Substitutions in a nanobody against the flagellar protein FliT

The target, FliT from Betaproteobacteria: MAASDFEAYSALSVCVTKMLSAAQAQDWDNMLLQAQLFAELSANLPMIQWGALTGLEQQQLAELLQKCNQDVEELEQKAVTQRGELATLLQNMHNTGKLQRAYDV

The starting nanobody: DVQLVESGGGLVQAGGSLRLSCAASGFTFSSAYMYWGRQAPGKGREWVSGINADGSNPAYASSVKGRFTISRDNAKNTLYLQMNNLKPEDTALYYCAKIGPRYSFLVYWGQGTQVTVSS

The site is mostly helical. The binder's CDR1, CDR3 and framework meet a target helix carrying Q58, A62, L65, Q66 and N69. CDR2 lies by target G51 and L53, and CDR3 also reaches a hydrophobic patch made of target L12, F38 and L45. Numbering is sequential along each chain and follows no antibody scheme.

All structures and binding outcomes here are computational estimates, and none has been measured. Each step modifies the current lead, the best design so far, and is compared with it.

1. Problem: Characterise the predicted binding outcome of N to M at position 52 together with V to S at position 107. Solution: Greatly impaired binding, so the starting design remains the lead. Binder N52 in CDR2 rests against target G51. Binder V107 in CDR3 touches target L65 and N69, and its backbone hydrogen-bonds to N69. Serine may give up useful nonpolar contact and methionine may crowd G51, but the variant cannot be placed reliably, and neither substitution can be blamed alone.

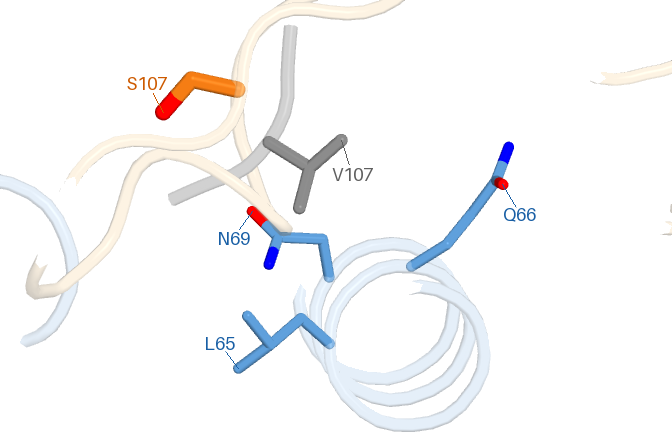
V to S at position 107, overlaid on the earlier pose near target L65, Q66 and N69, with the old side chain gray, the new one orange and target residues blue. These views use one predicted model apiece and draw its polar contacts as dashes; the description keeps to bonds found in a majority of the models.

2. Problem: Classify the effect of S to V at position 104 on modelled affinity: enhancing, neutral, or detrimental? Solution: Strongly detrimental, and serine stays. Binder S104 in CDR3 only grazes target G97, and the variant has no dependable pose. So faint a contact does not explain the loss, though a branched side chain might disturb the loop's shape.

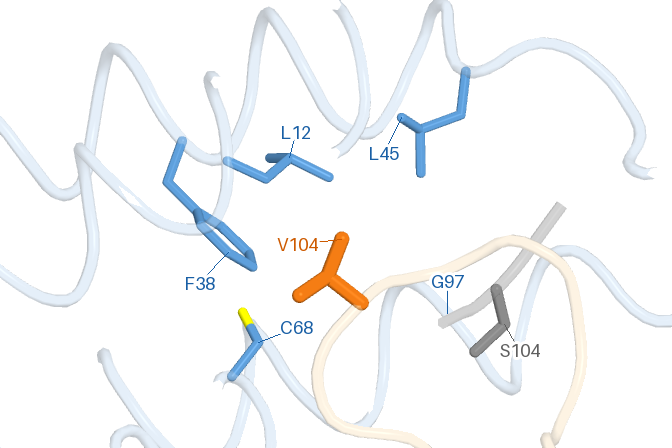
S to V at position 104, overlaid on the earlier pose, with target L12, F38, L45, C68 and G97.

3. Problem: Should I prioritize R to N at position 102 with Y to W at position 108 when choosing which binders to make? Solution: Yes; predicted binding rises, and this variant becomes the current lead. Binder R102 lies against target M47, which the shorter, uncharged asparagine only brushes. Neither aromatic residue at binder position 108 holds a steady target contact in this comparison. The contacts do not explain the gain, and the credit belongs to the two CDR3 substitutions as a pair.

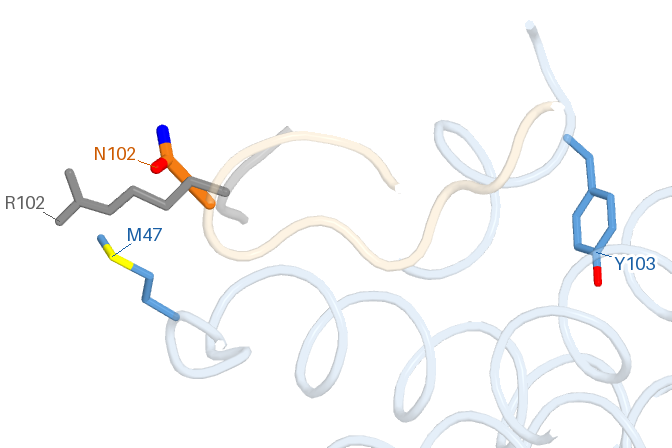
R to N at position 102, with the target's M47 and Y103.

4. Problem: Weaker or stronger: the binder with N to A at position 57? Solution: Weaker, by prediction, so asparagine stays. In the current lead, the side chain of CDR2 residue N57 hydrogen-bonds to the backbone of target W50, G51 and L53. Alanine still touches G51 and keeps a main-chain hydrogen bond to target Q58, but its methyl group cannot replace the amide's bonds. Their loss is the likely cost.

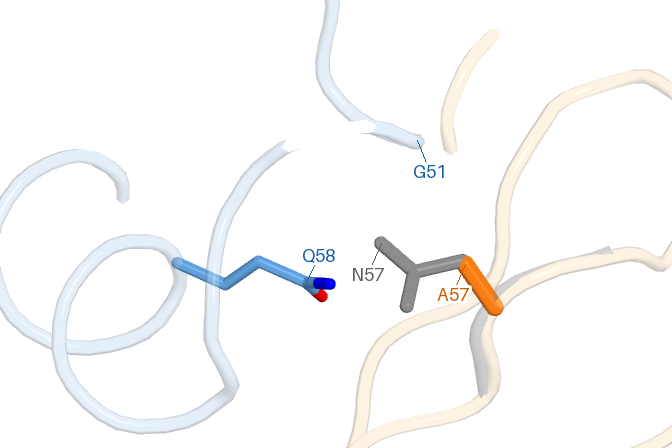
N to A at position 57 near target G51 and Q58, with the old binder overlaid on the new pose.

5. Problem: Where does the variant with N to F at position 57 land relative to the current lead? Solution: Below it in predicted binding, and it is set aside. Like alanine, phenylalanine keeps the contacts with target G51 and Q58 but loses the hydrogen bonds to the target backbone. Binder I99 gains a contact with target A62, yet neither this nor the larger side chain appears to make up for the missing amide.

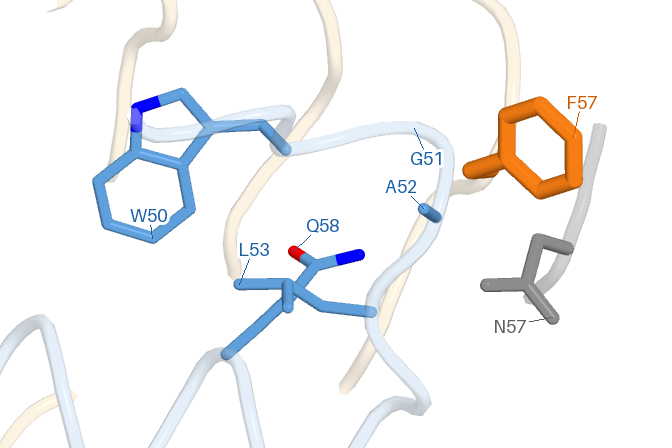
N to F at position 57, with target W50, G51, A52, L53 and Q58.

6. Problem: I'm deciding whether to order the variant with F to W at position 105. Is it expected to bind better or worse than the current lead? Solution: Better; predicted binding improves, and the substitution is carried forward. Binder F105 in CDR3 sits on target L12, F38 and L45, with its backbone hydrogen-bonded to target N69. Tryptophan keeps all of this and also presses against target N69, V72 and H94, while binder I99 gains contact with target A62. The larger ring system probably fills this largely hydrophobic region more completely.

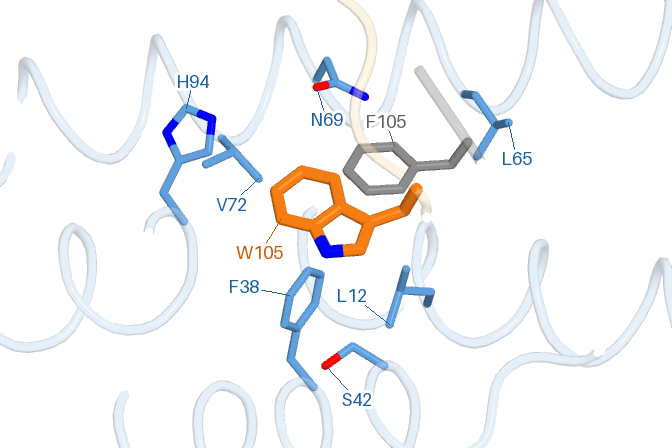
F to W at position 105, with target residues including L12, F38, N69, V72 and H94.

7. Problem: Characterise the predicted binding outcome of N to L at position 57. Solution: Impaired binding, so the lead is unchanged. Leucine touches target G51 but makes none of asparagine's hydrogen bonds, even the main-chain one to target Q58. Binder N52 also loses its hold on target G51, and binder W47 parts from target Q58. Leucine is close to asparagine in size, so this result, alongside alanine and phenylalanine, suggests that the position depends on polar chemistry.

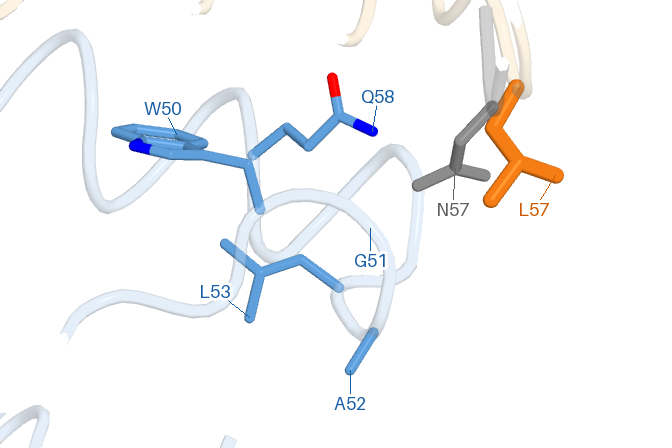
N to L at position 57, with target W50, G51, A52, L53 and Q58.

8. Problem: Classify the effect on modelled affinity of Y to D at position 35 with P to N at position 101: enhancing, neutral, or detrimental? Solution: Strongly detrimental, and both are dropped. Binder Y35 in CDR1 covers target A62 and hydrogen-bonds to target Q66, while binder P101 in CDR3 meets target R101 and D104. No trustworthy pose emerges for the variant. Aspartate lacks tyrosine's ring and reach, and replacing proline may loosen the loop, so either could contribute.

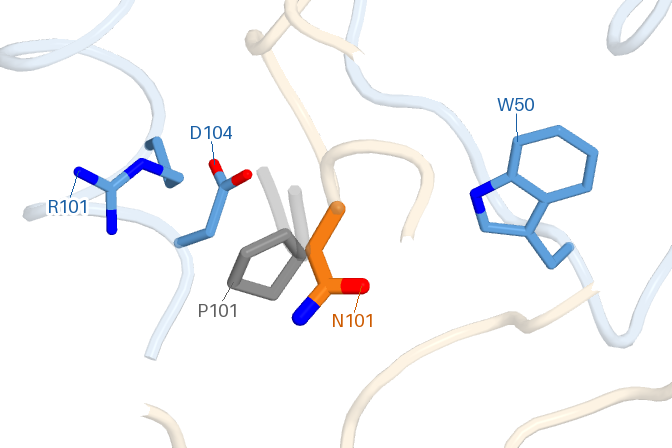
P to N at position 101, with the target's W50, R101 and D104.

9. Problem: Should I prioritize Y to W at position 103 with L to S at position 106? Solution: No particular reason; predicted binding is about the same, and the lead stands. Tryptophan lies against target P46 and M47, as binder Y103 does. Serine gives up the packing of binder L106 against target G97 and K98, and only skims target N69 and H94. Both CDR3 substitutions may be tolerated, or their effects may cancel.

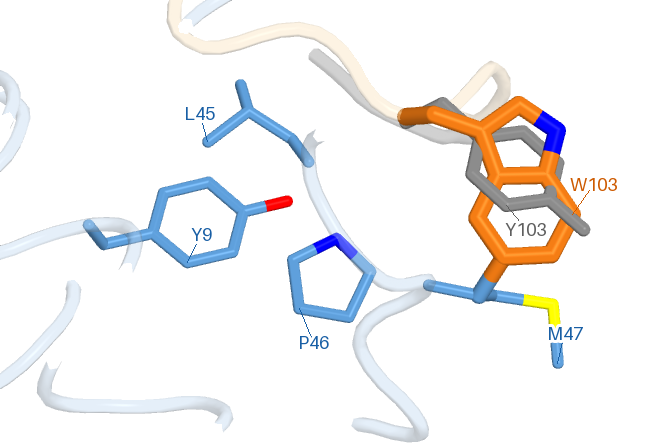
Y to W at position 103, with target Y9, L45, P46 and M47.

10. Problem: Weaker or stronger: the binder with Y to L at position 33? Solution: Weaker in the model, so tyrosine stays. Binder Y33 in CDR1 leans on target W50 and Q58 and hydrogen-bonds to Q58. Leucine touches both and adds target L53, but cannot make that bond. Nearby contacts shift too: binder I51 gains a backbone bond to target Q58, binder N52 moves its hydrogen bond from target G51 to L53, and binder W47 loses its contact with target Q58 and its backbone bond to target E63. The new contacts apparently do not repay the losses.

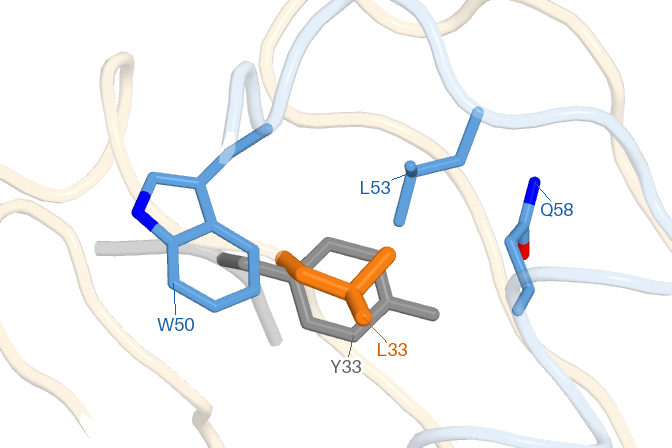
Y to L at position 33, with target W50, L53 and Q58.

11. Problem: Where does the variant with Y to R at position 35 land relative to the current lead? Solution: Far below it in predicted binding, and it is discarded. The variant cannot be placed with confidence, so its contacts are unknown. Arginine can donate hydrogen bonds, but a flexible, charged chain is probably a poor replacement for a ring that covers target A62 while holding a hydroxyl toward target Q66.

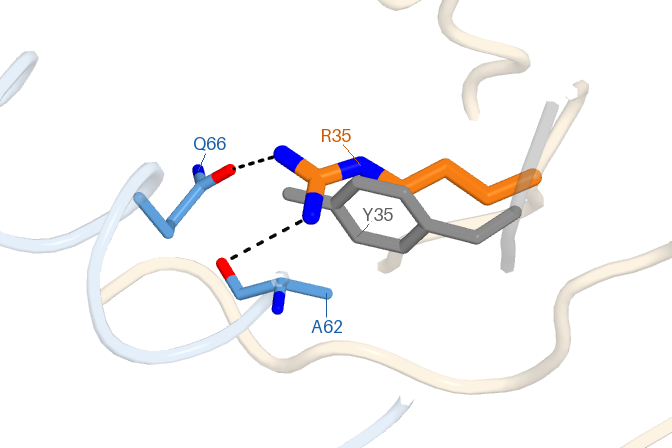
Y to R at position 35, with target A62 and Q66.

12. Problem: I'm deciding whether to order the variant with Y to F at position 33 and I to V at position 99. Is it expected to bind better or worse than the current lead? Solution: Much worse; predicted binding drops sharply, and neither is kept. Phenylalanine still meets target W50 and Q58 but lacks the hydroxyl that bonds to Q58. Binder I99 in CDR3 spans target W50, A62 and L65, whereas the shorter valine reaches only W50. Binder W47 also loses contacts with target Q58, A62 and E63, and new ones elsewhere, such as a bond from binder N52 to target Q58, do not appear to compensate. The two small trims may together unseat the interface, but their shares cannot be separated.

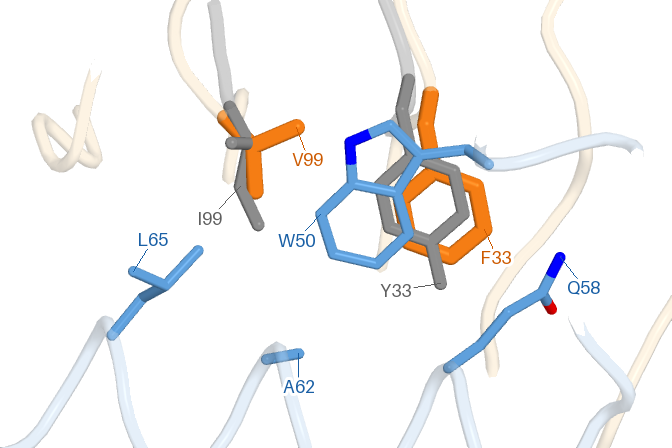
Y to F at position 33 and I to V at position 99, with target W50, Q58, A62 and L65.

13. Problem: Characterise the predicted binding outcome of W to L at position 105. Solution: Greatly impaired binding, so tryptophan stays. Leucine keeps target L12, F38 and the backbone bond to N69, but trades packing against target L45, N69, V72 and H94 for Y9 and L99. Binder P101, L106 and W108 also lose contacts near the target's C-terminus. Together with the phenylalanine result, this suggests that the patch favors a broad aromatic surface over hydrophobicity alone.

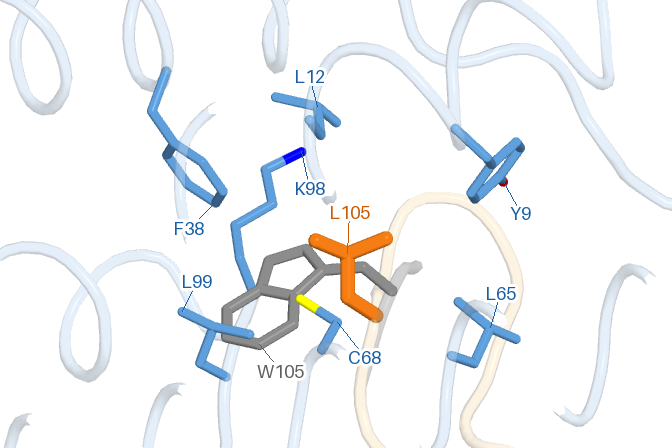
W to L at position 105, with target residues including Y9, L12, F38 and L99.

14. Problem: Classify the effect of Y to P at position 103 on modelled affinity: enhancing, neutral, or detrimental? Solution: Enhancing, and the variant becomes the current lead. Binder Y103 rests on target P46 and M47, whereas proline makes no lasting target contact, so the contacts do not account for the gain. One possibility is that proline's restricted backbone steadies CDR3 in a shape that presents binder W105 well.

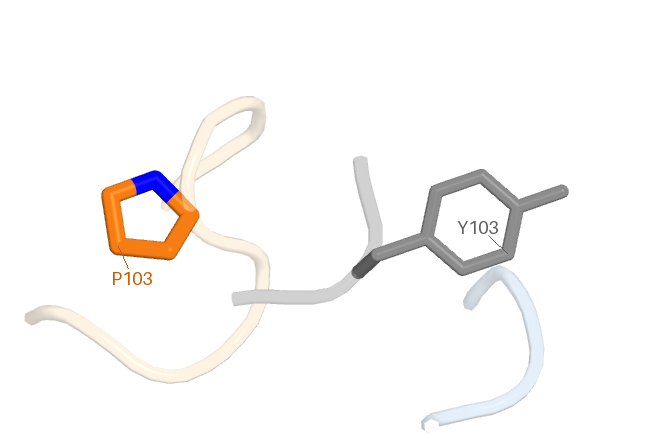
Y to P at position 103, with the old binder overlaid on the new pose and no target residue close enough to draw.

15. Problem: Should I prioritize S to D at position 31 when choosing which binders to make? Solution: No particular reason; predicted binding is essentially unchanged, and serine stays. Neither residue at this CDR1 position engages the target consistently, so the added negative charge probably has little to attract or repel.

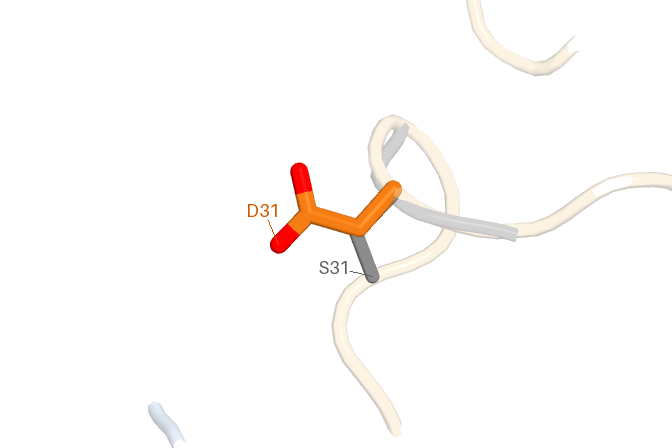
S to D at position 31, with the old binder overlaid on the new pose and no target residue within drawing range.

16. Problem: Weaker or stronger: the binder with Y to H at position 33? Solution: Far weaker, by prediction, and the lead stands. The variant yields no reliable pose. Histidine is aromatic and can hydrogen-bond, but it is shorter than tyrosine and may be unable to cover target W50 while bonding to target Q58. Leucine and phenylalanine also lack that combination.

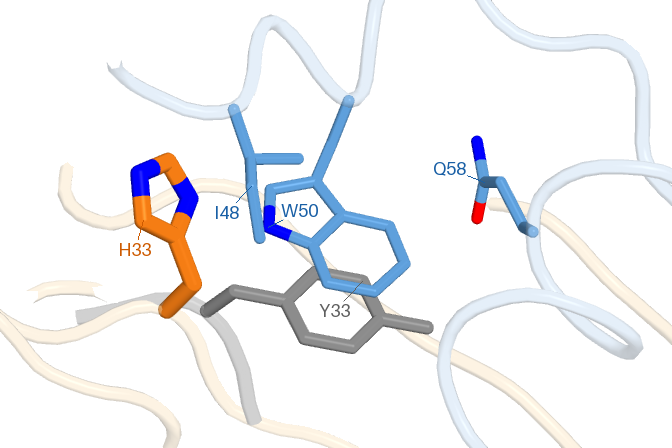
Y to H at position 33, with target I48, W50 and Q58.

The best design overall carries R to N at position 102, Y to P at position 103, F to W at position 105 and Y to W at position 108. Its interface is modelled with confidence, and it is predicted to bind far better than the starting nanobody.

Its sequence: DVQLVESGGGLVQAGGSLRLSCAASGFTFSSAYMYWGRQAPGKGREWVSGINADGSNPAYASSVKGRFTISRDNAKNTLYLQMNNLKPEDTALYYCAKIGPNPSWLVWWGQGTQVTVSS

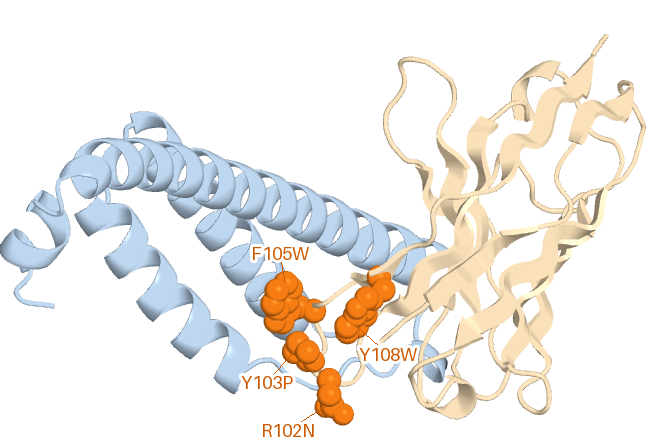
The whole final complex, with the target pale blue, the binder pale orange and the side chains that differ from the start as orange spheres.

Against FliT, the predictions favor a large aromatic side chain at binder position 105, with tryptophan the best of those tried on target L12, F38, L45 and V72. They favor asparagine at 57 for bonding to the backbone of target W50, G51 and L53, and tyrosines at 33 and 35, which pair ring packing with hydrogen bonds to target Q58 and Q66 respectively. Proline at 103 and the N102 and W108 pair are also favored, for reasons the contacts leave open.

Binder I99 and V107 supply nonpolar contact around target L65 and seem worth keeping, although each is changed only alongside another substitution. Framework residues R45, W47, Y95 and W109 line the same target helix and remain untested. The predictions argue against nonpolar residues at 57, leucine at 105, smaller side chains at 33, a charge at 35 and valine at 104.